# Side-chain substitutions in a nanobody against DsrE

The target was the bacterial sulfur reduction protein DsrE.

Target sequence: MARNLQEVSTVEAQKKVLIIQTSGLKTPERIPAPFFIATTAAAMDMDATVVFTMQGASIVRKGAAERTRIKEGGATIASFLDQAIESGVKLMVCHQALDLVGMEPDDCIEAVQEVVGAAAMLDMALESDIVLTF

Starting nanobody, numbered sequentially along the chain: QVQLVETGGGLVQPGGSLRLSCTASGFSSPYAPEHWVRQAPGKGLEWLSSIGIKKSDKSYADSVKGRFTISRDNAKNTLYLQMNSLQPDDTAVYFCARGDYSRGSGAMAYWGQGTQVTVSS

All structures and binding effects described here were computed rather than measured.

## The CDR3 contact

The first mutant carried Y101->R in the binder's CDR3, where the tyrosine had rested against target A119. The substitution was predicted to improve binding, and this mutant became the parent sequence. R101 lay against target E114, A120 and M124 and formed a salt bridge with E114. Binder S102 gained contact with target A119 and A120, while binder S29, I53 and R103 gave up some packing. Arginine probably suited the site because its long chain could follow the nonpolar surface while its charged tip met the glutamate.

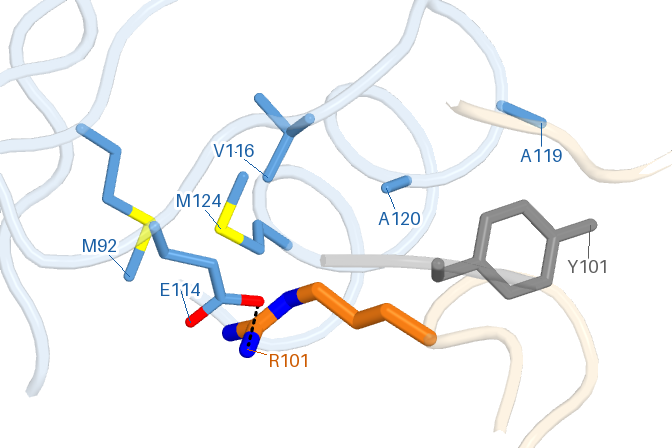
Y101->R is shown with the old side chain in gray, the new one in orange, and target residues including E114, A119, A120 and M124 in blue. Only one of the repeated predictions is pictured each time, with dashes for its possible hydrogen bonds; a bond that most other predictions lack is treated as absent in the text.

## The CDR1 and CDR2 surfaces

In CDR1, Y31->L replaced a tyrosine that had nestled among target H95, L98, P105 and V115. The modelled interface deteriorated sharply. No reliable placement of the binder emerged, suggesting that a smaller hydrophobic group could not stand in for the broad aromatic ring.

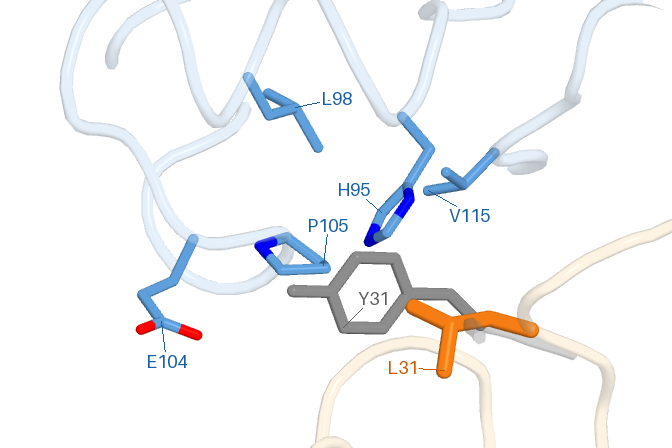
Y31->L is shown among target H95, L98, E104, P105 and V115.

The substitution S56->Y altered a CDR2 serine that had only grazed target D106. It was predicted to impair binding severely. The tyrosine found no lasting partner, and the parent's hydrogen bond from binder framework residue N74 to target E104 disappeared. The bulky ring may have disturbed the seating of the neighbouring loops.

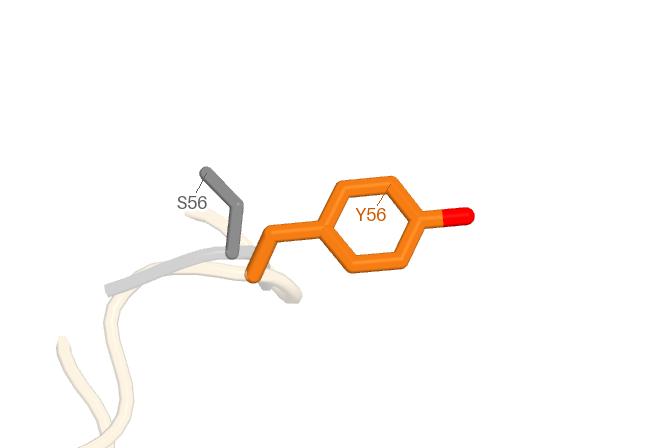
S56->Y is shown with no target residue near enough to be drawn.

Binder S29, which lay against target V116 in the parent sequence, was changed by S29->Y. The modelled interface deteriorated. Y29 touched target G117 instead, and binder I53 gained target V115, but binder S28 lost its hydrogen bond to target H95. Binder Y31 and R101 also lost their packing against target L98 and E114, respectively. Accommodating the ring appeared to cost more than it returned.

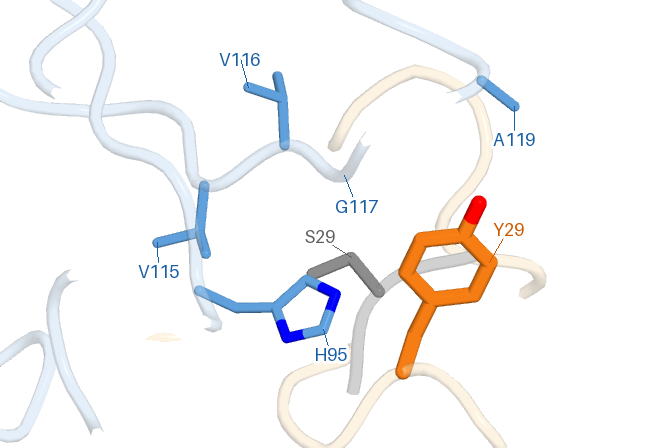
S29->Y is shown beside target H95, V116 and G117.

The next mutant, P30->Y, replaced a CDR1 proline that had leaned on target H95. This was predicted to impair binding greatly, and the complex could not be modelled with confidence. The tyrosine may have been too large, or the loop may have needed the backbone restraint that proline provides.

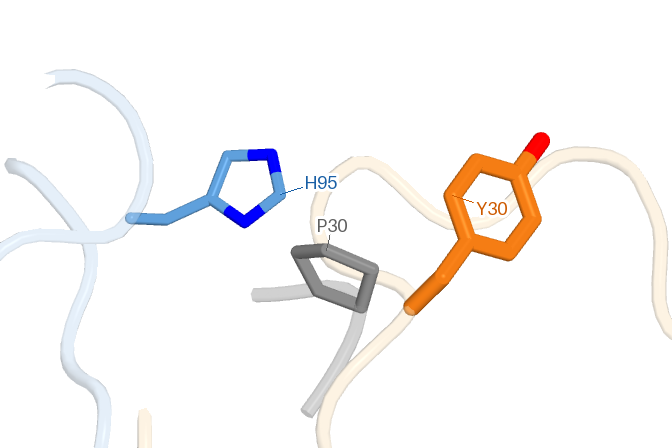
P30->Y is shown next to target H95.

In CDR2, I53->L exchanged one isomer for another at a position contacting target P105, Q113 and E114. The modelled interface deteriorated. Leucine kept target P105 and E114 and traded Q113 for V115, while the adjacent binder K54 lost its hydrogen bonds to the backbone of target E110 and V112. Moving the branch point of the side chain probably shifted the loop enough to misalign the lysine.

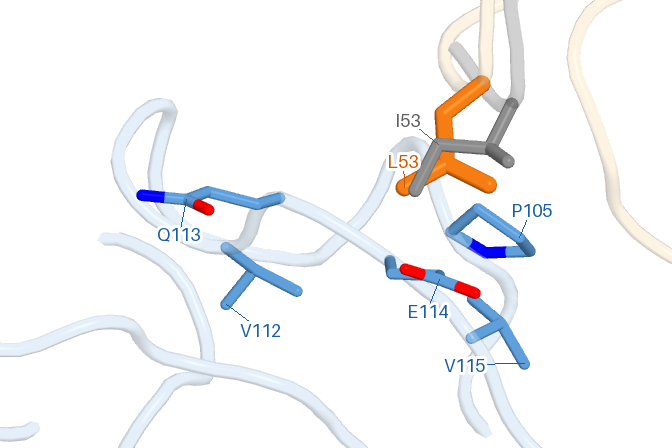
I53->L is shown with target P105, V112, Q113, E114 and V115.

With Y31->K, lysine took the place of the binder ring that had contacted target H95, L98, P105 and V115. The substitution was predicted to impair binding markedly. The model gave no dependable binding arrangement, consistent with a flexible, charged chain being poorly matched to this largely nonpolar patch.

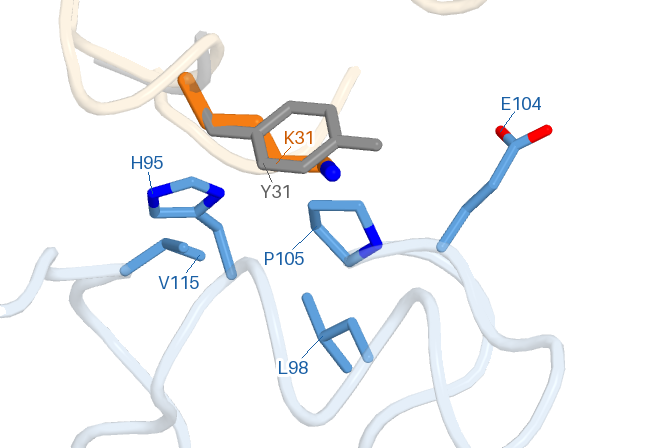
Y31->K is laid onto the parent's pose, with target H95, L98, E104, P105 and V115.

The substitution S28->L changed a CDR1 serine whose backbone had hydrogen-bonded to target H95. It was predicted to impair binding. L28 merely brushed H95, and although binder I53 gained target V115, binder R101 lost its packing against target E114, A120 and M124. The hydrophobic side chain apparently found nothing to compensate for these losses.

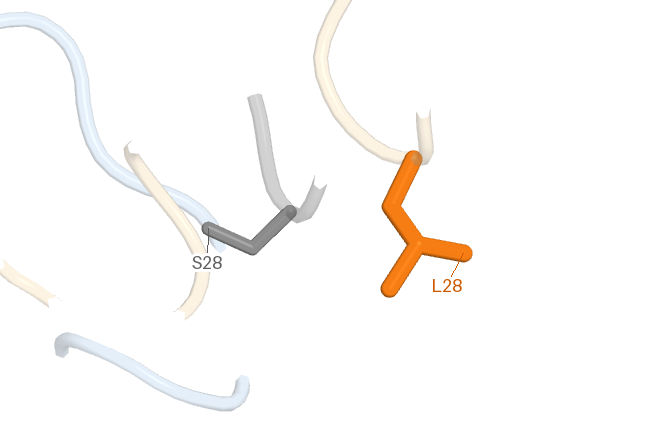
S28->L is shown without target residues, as none lay close enough.

In the P30->K mutant, the binder proline beside target H95 gave way to lysine. The modelled interface deteriorated substantially. K30 formed a salt bridge with target D99, but the hydrogen bond from binder S28 to target H95 was lost, as was the packing of binder I53 on target Q113 and binder R101 on target M124. A new charge pair seemingly could not make up for the shape that proline had given the loop.

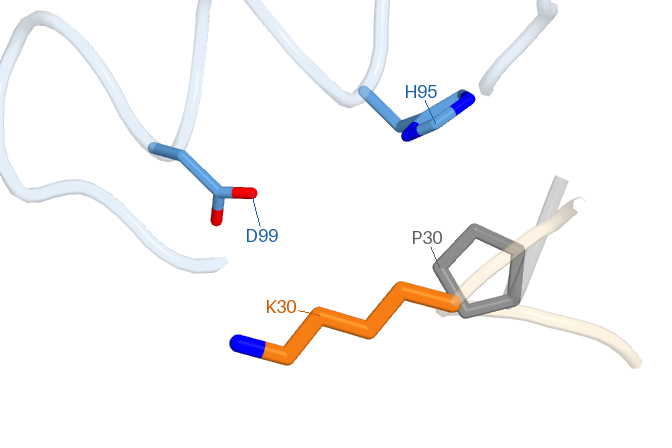
P30->K is shown with target H95 and D99.

## The target strand around E114 and its flanks

The substitution R101->I removed the CDR3 arginine that had paired with target E114 and lain against A120 and M124. It was predicted to impair binding strongly. Isoleucine touched only target V115, and the salt bridge was gone. Contacts also shifted in the other loops, where the losses included binder Y31 against target V115 and the bond from binder K54 to target E110. A short, neutral side chain probably lacked both the reach and the charge for this site.

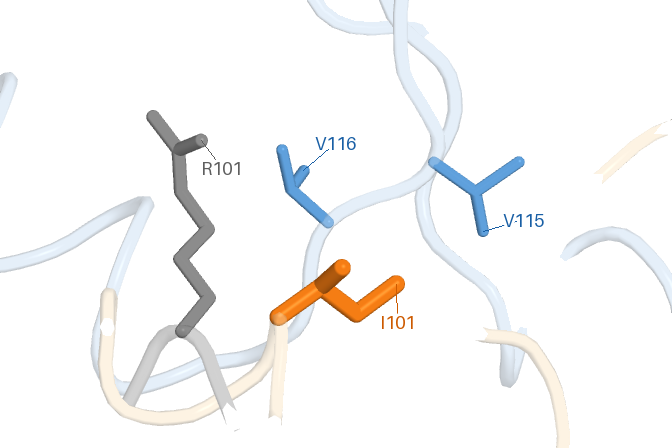
R101->I is shown near target V115 and V116, with the parent laid onto the mutant's pose.

Next, S56->D placed a carboxylate where the binder's serine had lightly touched target D106. The modelled interface deteriorated, and the aspartate made no persistent contact. Repulsion from D106 was possible, but could not account for the earlier result with uncharged tyrosine.

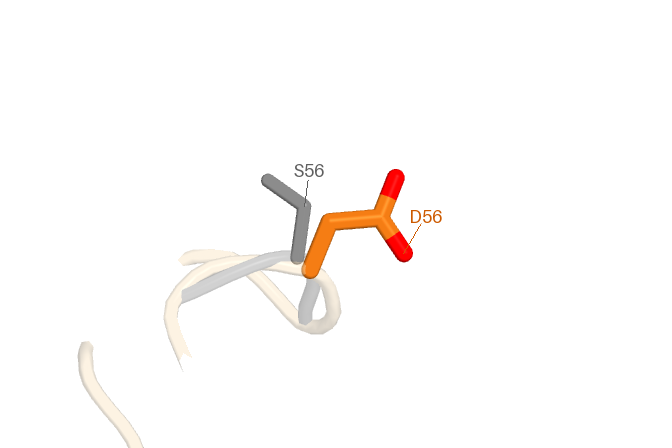
S56->D is shown with no target residue within drawing distance.

The Y31->I mutant presented a beta-branched side chain to target H95, L98, P105 and V115, the partners of the binder's tyrosine. The modelled interface deteriorated severely, leaving the binder's position uncertain. Together with the leucine and lysine mutants, this suggested that the tyrosine anchored the complex, although the roles of its ring and hydroxyl were not separated.

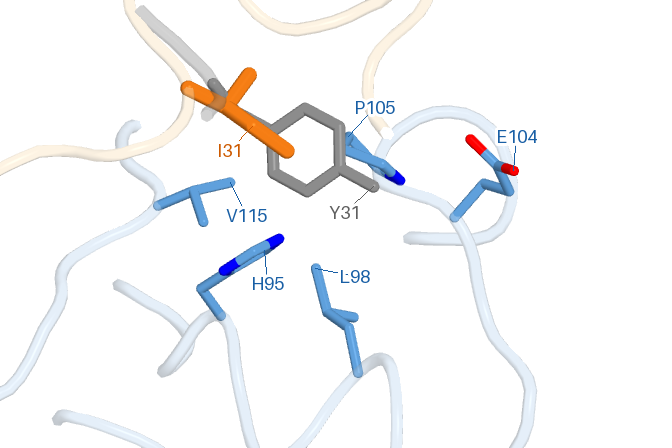
Y31->I is shown amid target H95, L98, E104, P105 and V115.

The substitution I53->N introduced a polar amide where the binder's isoleucine had met target P105, Q113 and E114. This was predicted to impair binding greatly, and no trustworthy complex was obtained. Since leucine had been less damaging, the position appeared to need nonpolar character first and the particular shape of isoleucine second.

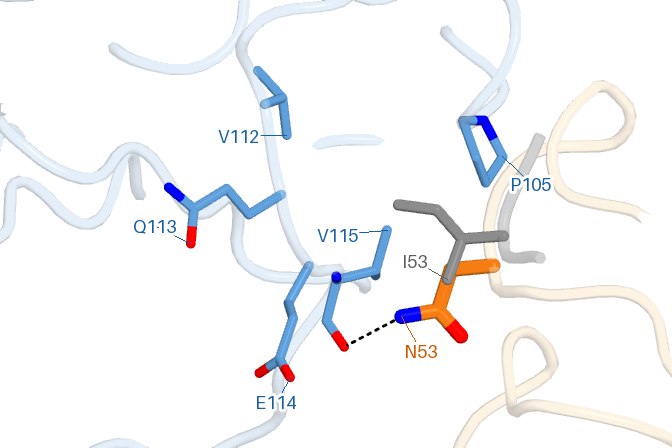
I53->N is shown beside target P105, V112, Q113, E114 and V115.

With S56->L, a hydrophobic residue replaced the binder serine at the fringe of target D106. The substitution was predicted to impair binding. Leucine did not engage the target steadily, and the contacts offered no clear explanation. All three replacements were larger than serine, so the loop itself may have favored a small residue.

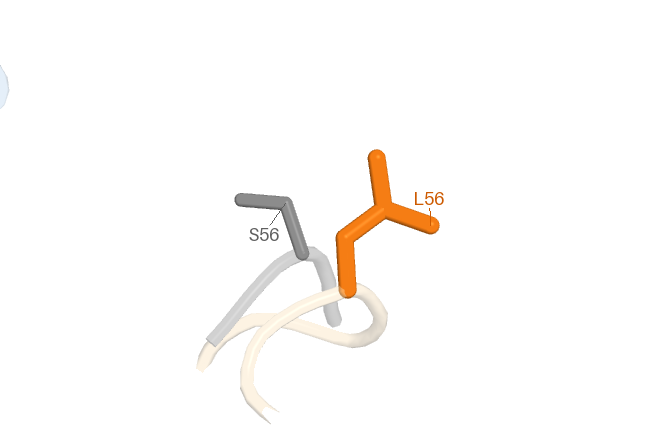
S56->L is shown with no target residue close enough to include.

In CDR1, P30->I exchanged the proline resting on target H95 for another nonpolar residue. The modelled interface deteriorated, though less than with tyrosine or lysine. I30 kept the H95 contact and binder S29 joined it, but binder K55 lost its packing against target D106 and binder N74 its bond to target E104. Isoleucine probably reproduced some of proline's packing without its backbone geometry.

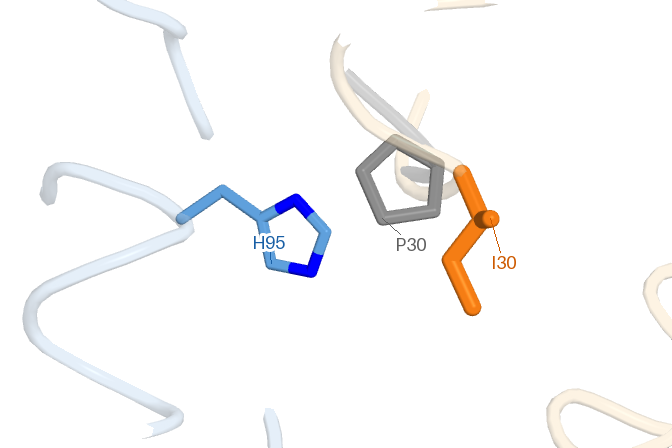
P30->I is shown against target H95.

## The target helix from A118 to M124

The S28->D mutant, made on the parent sequence that still carried only Y101->R, altered the serine whose backbone bonded to target H95. The modelled interface improved, and this mutant became the parent sequence. D28 kept the H95 bond, packed against target G117 and A119, and hydrogen-bonded to the backbone of target G117, A118, A119 and A120. Binder S29 also regained contact with target H95.

Target residues 117 to 120 lay at the start of a helix, where backbone NH groups typically lack partners and attract negative charge. The aspartate probably capped this helix end, which serine was less equipped to do and leucine could not do at all.

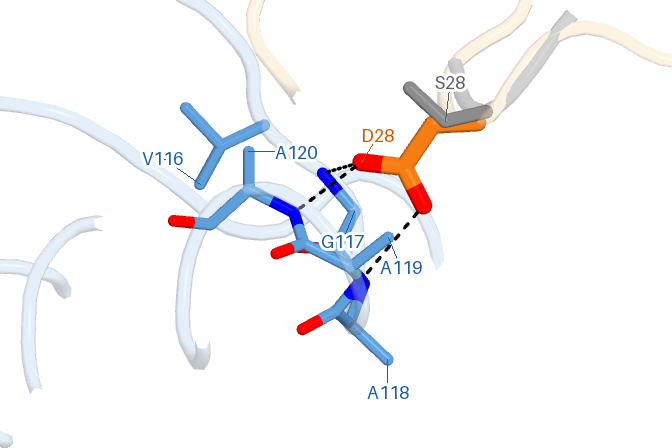
S28->D is shown with target V116, G117, A118, A119 and A120.

On this parent, R101->Y restored the original CDR3 residue in place of an arginine that contacted target M92, E114, A120 and M124 and formed the salt bridge with E114. The reversion was predicted to impair binding. Tyrosine packed against target M92, E114, V116 and M124, but lost A120 and the salt bridge. Because much of the packing survived, the charge pair was the likeliest source of arginine's advantage.

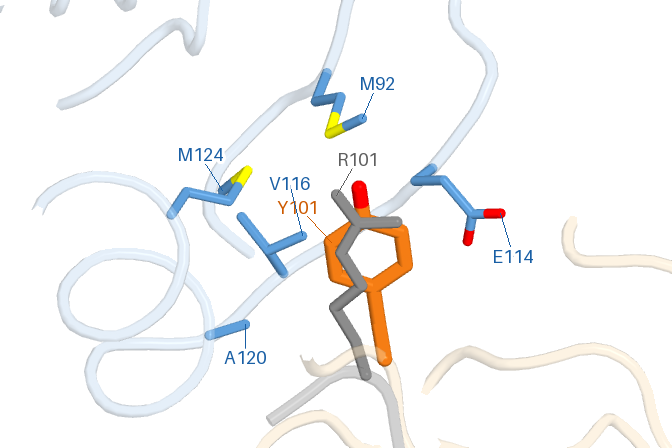
R101->Y is shown among target M92, E114, V116, A120 and M124.

## The interface as a whole

The best design carried Y101->R and S28->D. Its complex was modelled with confidence, and its predicted binding was greatly improved over that of the starting nanobody.

Final sequence: QVQLVETGGGLVQPGGSLRLSCTASGFDSPYAPEHWVRQAPGKGLEWLSSIGIKKSDKSYADSVKGRFTISRDNAKNTLYLQMNSLQPDDTAVYFCARGDRSRGSGAMAYWGQGTQVTVSS

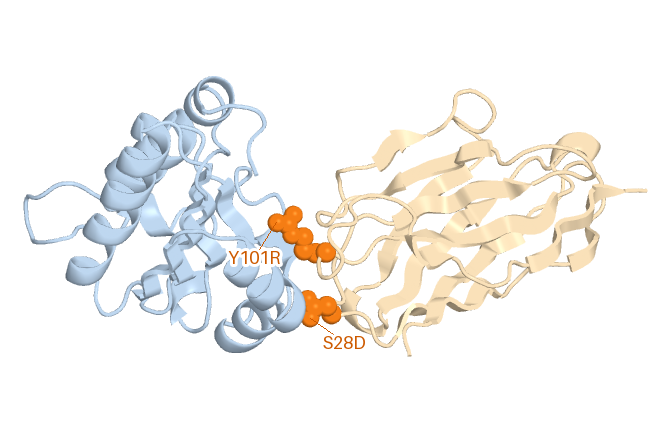
The whole final complex is shown with the target in pale blue, the binder in pale orange, and the side chains from S28->D and Y101->R as orange spheres.

The predictions favored a binder with a closely fitted nonpolar centre and well-placed charges around it. At the centre, they favored tyrosine at binder position 31 against target H95, L98, P105 and V115, proline at 30 beside target H95, and isoleucine at 53 against target P105, Q113 and E114. Around these, they favored aspartate at binder position 28 for the exposed backbone of target G117 to A120, and arginine at 101 for target E114 and the adjoining nonpolar surface. Binder K54, K55 and N74 supplied further hydrogen bonds, although they were never substituted.

The predictions disfavored aliphatic or charged replacements for binder Y31, loss of the proline at 30, a polar or differently branched residue at 53, and neutral residues at 101. They also disfavored leucine at 28 and larger side chains in place of the serines at 29 and 56. A new contact, even a salt bridge, was not enough to improve predicted binding when it came at the expense of the hydrogen bonds already holding the loops against the target.